Tuning an antibody against a MerR family regulator

The starting design is an antibody Fv that sits against a largely helical patch of a MerR family transcriptional regulator from Gammaproteobacteria. All structures and outcomes here are computed, with a model judging each interface in place of any measurement.

Target sequence: MSEQRPPIEAIDVEEPEALTLYQVCSILELRTEVVCEWVAEGVVQPSGKRLGEWRFAPGQIVRARRARRLQRDLELNTESLPLVLDLLGELEQLRARLRLFEKRFLE

Starting design: VH: EVQLQQSGAELVRPGASVKLSCTASGFTISDYLIHWVKQRPEQGLEWIGRIIPLNGKTRYAPKFQDKATITADTSSNTAYLQLSSLTSEDTAVYYCTRFPTDYGPLEDYWGQGTTLTVSS VL: DIQMTQTTSSLSASLGDRVTISCRASQDIFDELNWYQQKPDGTVKLLIYYASNLYSGVPSRFSGSGSGTDYSLTISNLEQEDIATYFCQQDDSYPFTFGGGTKLEIK

Numbering runs sequentially along each chain, with no antibody scheme. Light-chain Glu32, Asp91 and Asp92 form salt bridges along a helix carrying the target's Arg65, Arg68 and Arg69, while heavy-chain Asp102 pairs with target Arg66. Light-chain Tyr94 and Phe96 lie against target Arg72. Heavy-chain Tyr103 rests among the target's Leu70, Leu74 and Leu88, and heavy-chain Arg50 and Lys57 pair with target Glu75 in a loop.

What does heavy-chain Y103F+L106K do to the starting design?

Result: The mutant ranks far higher and becomes the best design so far. Without the hydroxyl, heavy-chain Phe103 gives up a hydrogen bond to target Asp73 and keeps steady contact only with target Leu74. Heavy-chain Lys106 lands near the like-charged target Arg5, where leucine made no lasting contact, and salt bridges to the target's Arg66 and Glu75 disappear. These contacts do not explain the gain.

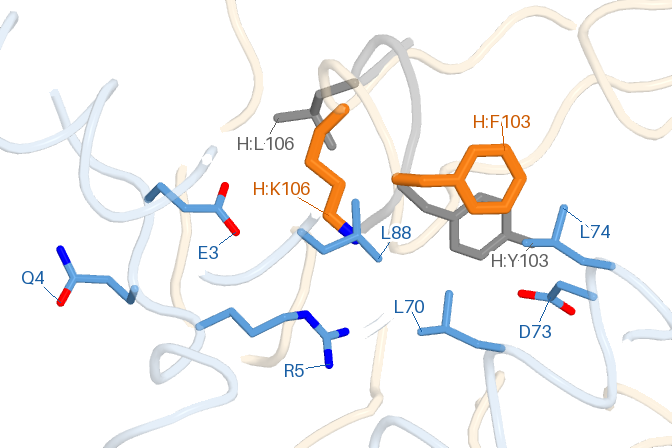
Heavy-chain Y103F+L106K near target Arg5, Leu70, Asp73, Leu74 and Leu88, with old side chains gray, new ones orange and target residues blue. Only one of the repeated predictions is pictured each time, with dashes for its possible hydrogen bonds; the text counts only contacts that most of the models share.

How does heavy-chain L33P + light-chain S93K fare?

Result: It ranks higher, and both substitutions carry forward. Heavy-chain Pro33, in CDR-H1, touches target Asp73 just as leucine did. Light-chain Lys93, in CDR-L3, trades serine's hydrogen bond to target Arg68 for contact with both that residue and target Glu29. Its longer reach may help, although it also brings positive charge near the target's Arg65 and Arg68.

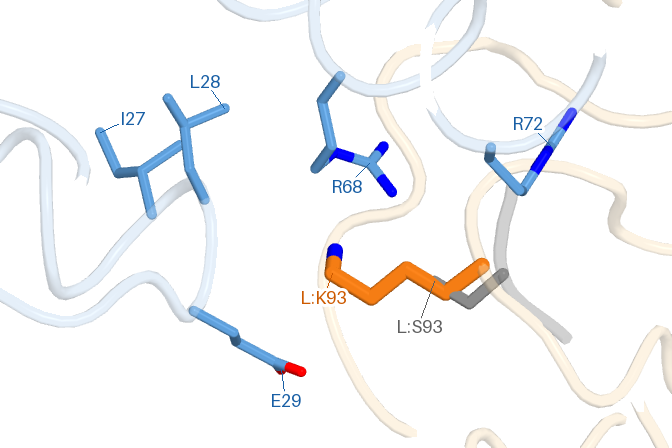
Light-chain S93K beside target Glu29 and Arg68.

What happens with light-chain Y50F+D92F?

Result: The ranking is about level, so neither is kept. Light-chain Phe92 loses aspartate's salt bridges to the target's Arg65 and Arg68 but lies against its Leu28, Glu29 and Arg68. Backbone hydrogen bonds to target Arg68 and Arg72 survive, and the new packing may offset the lost charge. The ring at light-chain 50, in CDR-L2, switches from the target's Arg5 and Pro6 to its Arg65.

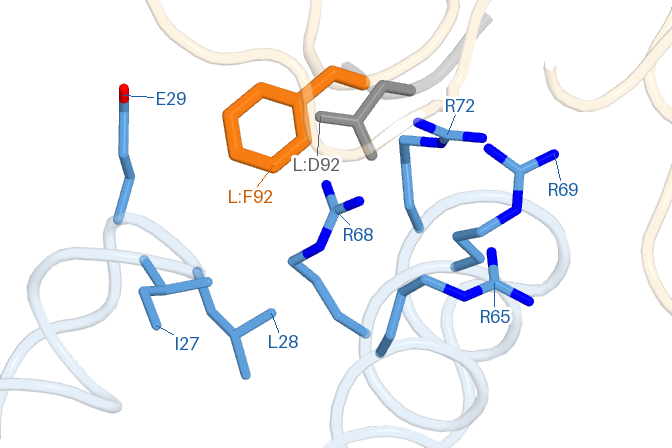
Light-chain D92F with target Leu28, Glu29, Arg65 and Arg68.

And heavy-chain R50H + light-chain Y50L?

Result: This mutant ranks far lower and is dropped. The model cannot place it reliably, so only the old contacts offer clues. Heavy-chain Arg50 paired with target Glu75 and hydrogen-bonded to the backbone of target Arg72, a job that the shorter, mostly neutral histidine probably cannot do. Light-chain 50 also loses the ring that met the target's Arg5 and Pro6.

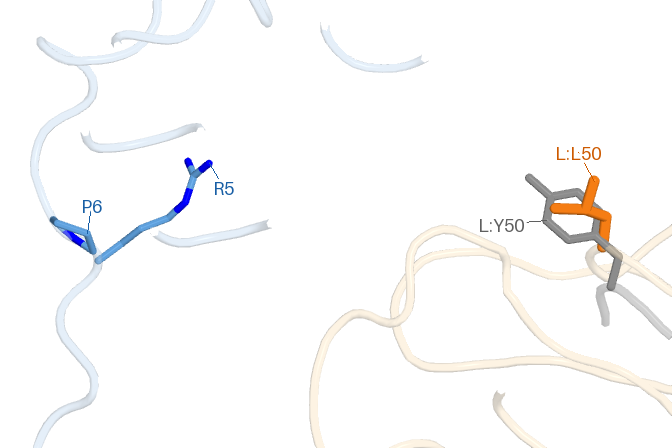
Light-chain Y50L near target Arg5 and Pro6.

Where does heavy-chain F103W + light-chain D92F land?

Result: It ranks about the same, leaving the best design so far unchanged. Heavy-chain Trp103 adds the target's Leu70 and Asp73 to the Leu74 and Leu88 that phenylalanine now touches. Light-chain Phe92 again swaps salt bridges for packing. The leucine patch seems to have room for a larger ring, with no net benefit in this pairing.

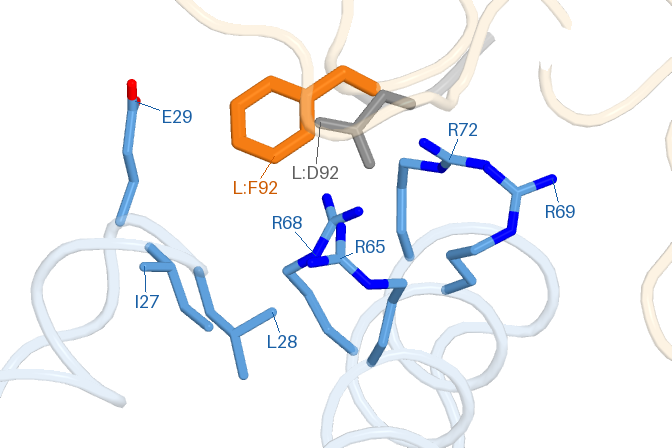
Light-chain D92F among target Glu29, Arg65, Arg68 and Arg72.

What comes of heavy-chain K57R + light-chain F30S+D92F?

Result: The mutant ranks higher and takes over as the best design so far, with a shifted pose. Heavy-chain Arg57, in CDR-H2, forms a salt bridge with target Glu75, which lysine was only touching. Light-chain Ser30 hydrogen-bonds to target Arg65, where phenylalanine had leaned on the target's Ile27 and Arg65. Light-chain Phe92 settles against the target's Leu28, Glu29 and Arg68. A smaller neighbor may help that ring fit, but no substitution is tested alone.

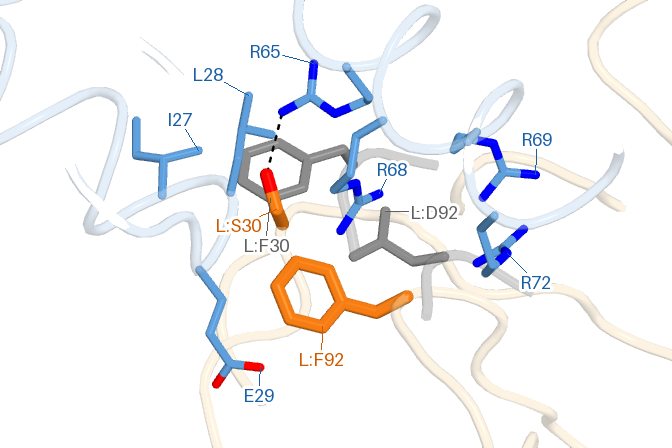
Light-chain F30S+D92F with target Ile27, Leu28, Glu29, Arg65 and Arg68.

What about the reversions in heavy-chain R57K+F103Y?

Result: The ranking hardly moves, and the reversions are not adopted. Heavy-chain Lys57 keeps the salt bridge to target Glu75, while heavy-chain Tyr103 holds the target's Leu74 and Leu88 but loses its Leu70. In this pose, either positive side chain and either ring appear to serve.

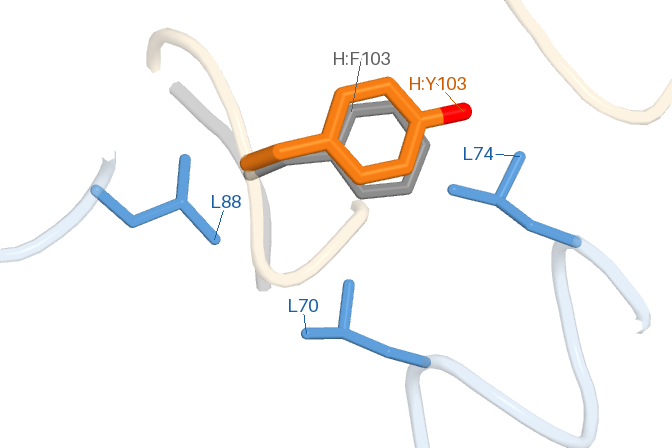
Heavy-chain F103Y against target Leu70, Leu74 and Leu88.

How does heavy-chain D102W + light-chain Y94W compare?

Result: It ranks far lower and is set aside. Heavy-chain Trp102, in CDR-H3, still touches the target's Arg66 and Arg69, but loses aspartate's salt bridge to Arg69 and the backbone hydrogen bond to Arg66. Light-chain Trp94 stays against target Arg72 without tyrosine's hydrogen bond to target Asp73. Bulk seems a poor replacement for these polar links.

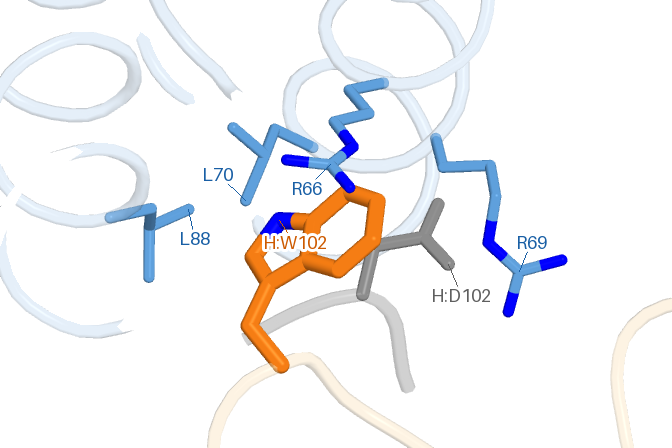
Heavy-chain D102W beside target Arg66 and Arg69.

What is the effect of heavy-chain I52E+R57Y+F103Y?

Result: The mutant ranks far lower and goes no further. Heavy-chain Ile52 sat against the target's Leu74 and Glu75, whereas glutamate only grazes the leucine. Heavy-chain Tyr57 touches target Glu75 but cannot pair with its charge, and heavy-chain Arg50 loses its salt bridge and hydrogen bond too. Heavy-chain Tyr103 keeps the leucine contacts, so the likelier problem is adding an acid and removing a base beside an acidic target residue.

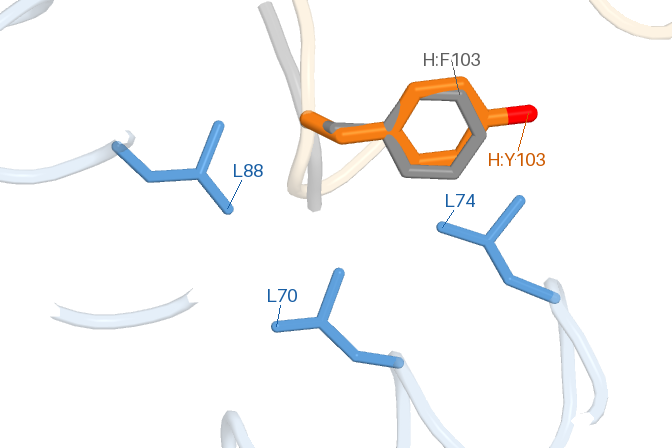
Heavy-chain F103Y with target Leu70, Leu74 and Leu88.

How does the model rate heavy-chain F103N + light-chain D91Y?

Result: It ranks far lower, and the best design so far stands. Small, polar heavy-chain Asn103 merely brushes the target's Leu88 and Arg95, giving up the ring's hold on the leucines. Light-chain Tyr91 lies against target Arg69 but loses both the salt bridge and the backbone hydrogen bond to it. Either loss could account for the fall.

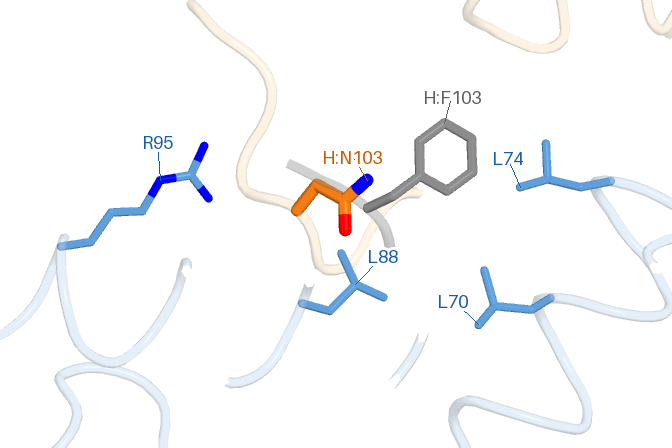
Heavy-chain F103N near target Leu70, Leu74, Leu88 and Arg95.

What does heavy-chain P33L + light-chain K93N bring?

Result: There is no real change in rank, and neither substitution is retained. Heavy-chain Leu33 touches target Asp73 as proline did. Light-chain Asn93 replaces lysine's salt bridge to target Glu29 with hydrogen bonds to the target's Glu29 and Arg68, plausibly an even trade.

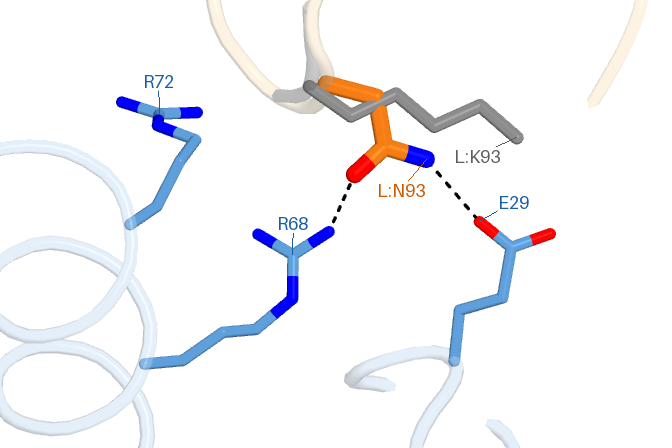
Light-chain K93N near target Glu29 and Arg68, with the old binder overlaid on the new pose.

What follows from heavy-chain I52F+D102Q + light-chain E32Q?

Result: This mutant ranks far lower and is discarded. Its placement is too uncertain to read new contacts. Light-chain Glu32, in CDR-L1, paired with the target's Arg65, Arg68 and Arg69, and heavy-chain Asp102 shared Arg69. Neutral glutamines likely remove much of that attraction, though the bulkier heavy-chain Phe52 could also crowd target Leu74.

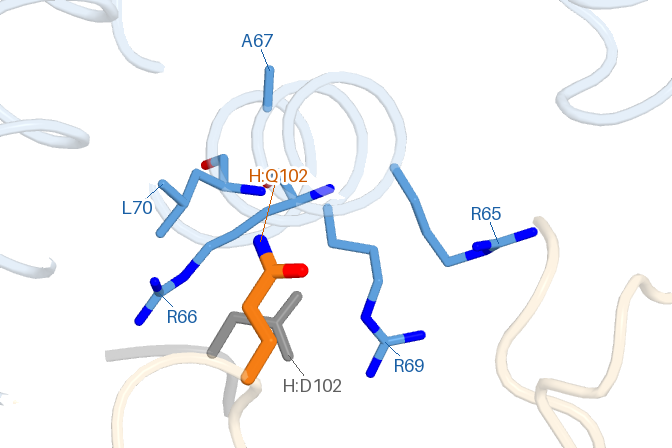
Heavy-chain D102Q near target Arg66 and Arg69, with the mutant overlaid on the earlier pose.

How does heavy-chain P33L + light-chain Y50F turn out?

Result: The pair ranks higher and becomes the best design so far. Heavy-chain Leu33 keeps the contact with target Asp73. Light-chain Phe50 gives up tyrosine's hydrogen bond and packing with target Arg69 to rest against target Arg65, where light-chain Ser30 gains a backbone hydrogen bond. Each substitution appeared earlier in a mutant that ranked level, so the benefit may depend on their combination or on the surrounding residues.

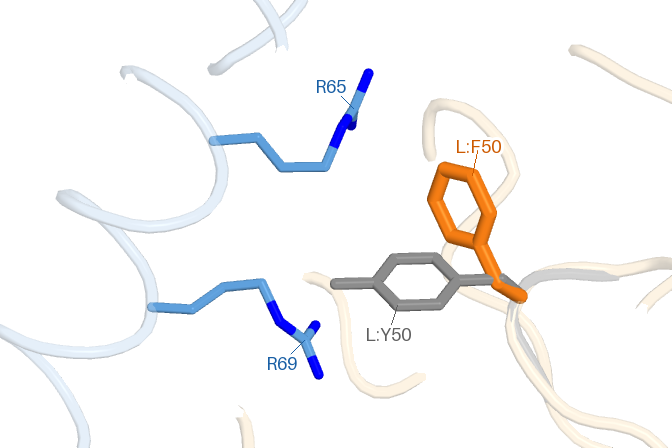
Light-chain Y50F with target Arg65 and Arg69.

What do the tryptophans of light-chain E32W+F96W do?

Result: The mutant ranks far lower and is not kept. No dependable pose emerges. Light-chain Trp32 removes the acid that paired with the target's Arg65, Arg68 and Arg69, and light-chain Trp96 enlarges a ring that already lay against target Arg72. Lost attraction and crowding are both plausible.

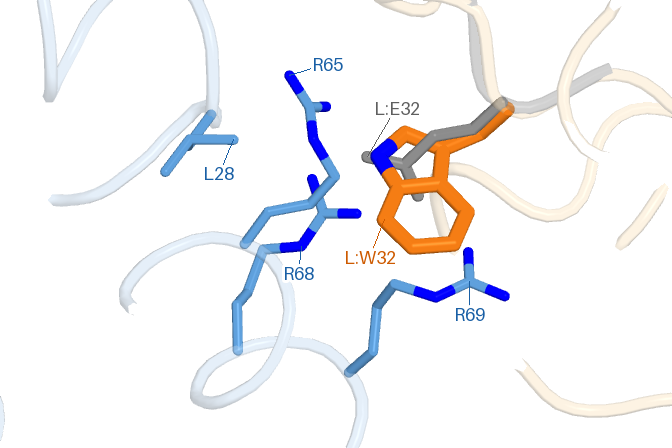
Light-chain E32W near target Arg65, Arg68 and Arg69, with the mutant overlaid on the earlier pose.

Where does heavy-chain R50Y+D102E + light-chain D91S fall?

Result: It ranks far lower and is rejected, again without a trustworthy pose. Heavy-chain Tyr50 cannot replace arginine's salt bridge to target Glu75, nor light-chain Ser91 aspartate's bridge to target Arg69. Heavy-chain Glu102 keeps its charge but is longer, which may matter so close to the acidic target Asp73. The effects cannot be separated.

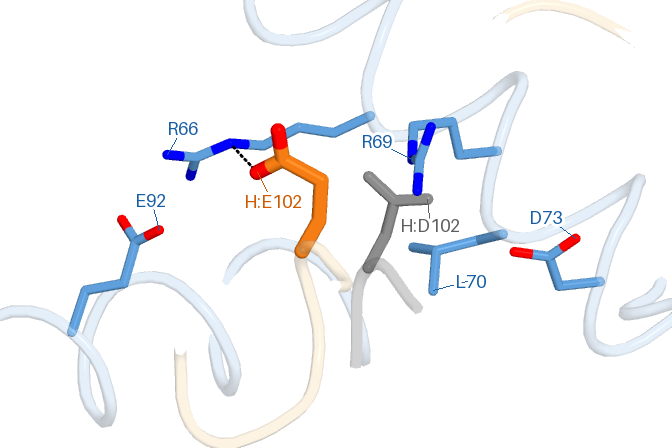
Heavy-chain D102E near target Arg66, Arg69, Leu70 and Asp73.

What happens with heavy-chain R50K + light-chain F96D?

Result: The mutant ranks far lower, and both substitutions are dropped. Heavy-chain Lys50 hydrogen-bonds to the backbone of target Asp73, losing arginine's links to the target's Arg72 and Glu75. Light-chain Asp96 gains a salt bridge with target Arg72 but gives up the ring's packing, and heavy-chain Asp102 loses its bridge to target Arg69. Shape appears to matter here as well as charge.

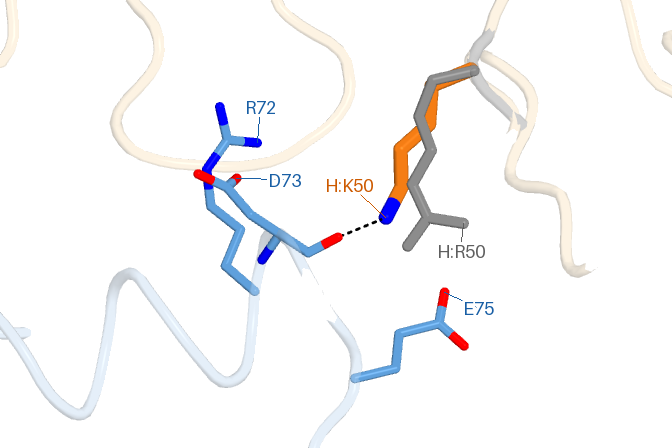
Heavy-chain R50K near target Arg72, Asp73 and Glu75, with the old binder overlaid on the new pose.

The best design overall carries heavy-chain K57R+Y103F+L106K and light-chain F30S+Y50F+D92F+S93K, with heavy-chain 33 back to leucine. It ranks far higher than the start, and its interface is predicted with confidence.

Final design: VH: EVQLQQSGAELVRPGASVKLSCTASGFTISDYLIHWVKQRPEQGLEWIGRIIPLNGRTRYAPKFQDKATITADTSSNTAYLQLSSLTSEDTAVYYCTRFPTDFGPKEDYWGQGTTLTVSS VL: DIQMTQTTSSLSASLGDRVTISCRASQDISDELNWYQQKPDGTVKLLIYFASNLYSGVPSRFSGSGSGTDYSLTISNLEQEDIATYFCQQDFKYPFTFGGGTKLEIK

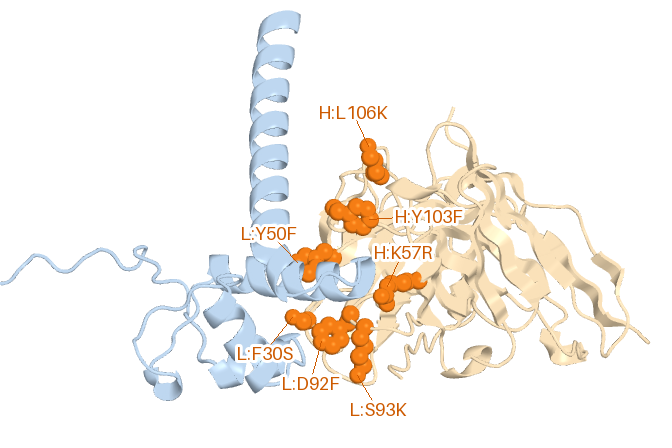
The final complex, with the target pale blue, the binder pale orange and side chains that differ from the start as orange spheres.

For this target, the predictions favor acids at light-chain Glu32 and Asp91 and heavy-chain Asp102, facing the arginine-rich helix around target Arg69. They favor heavy-chain Arg50 and a positive residue at heavy-chain 57 for target Glu75, with nonpolar heavy-chain Ile52 beside target Leu74. Aromatic rings suit heavy-chain 103 on the target's leucines, and light-chain Tyr94 and Phe96 suit target Arg72. Light-chain 30, 50, 92 and 93 are more flexible, with serine, two phenylalanines and lysine the best combination seen.

The predictions argue against neutralizing the central charges, putting an acid near target Glu75, giving up the ring at heavy-chain 103, or replacing the central acids and light-chain rings with tryptophan. Because substitutions always came in groups, these preferences are inferences from the pattern across mutants.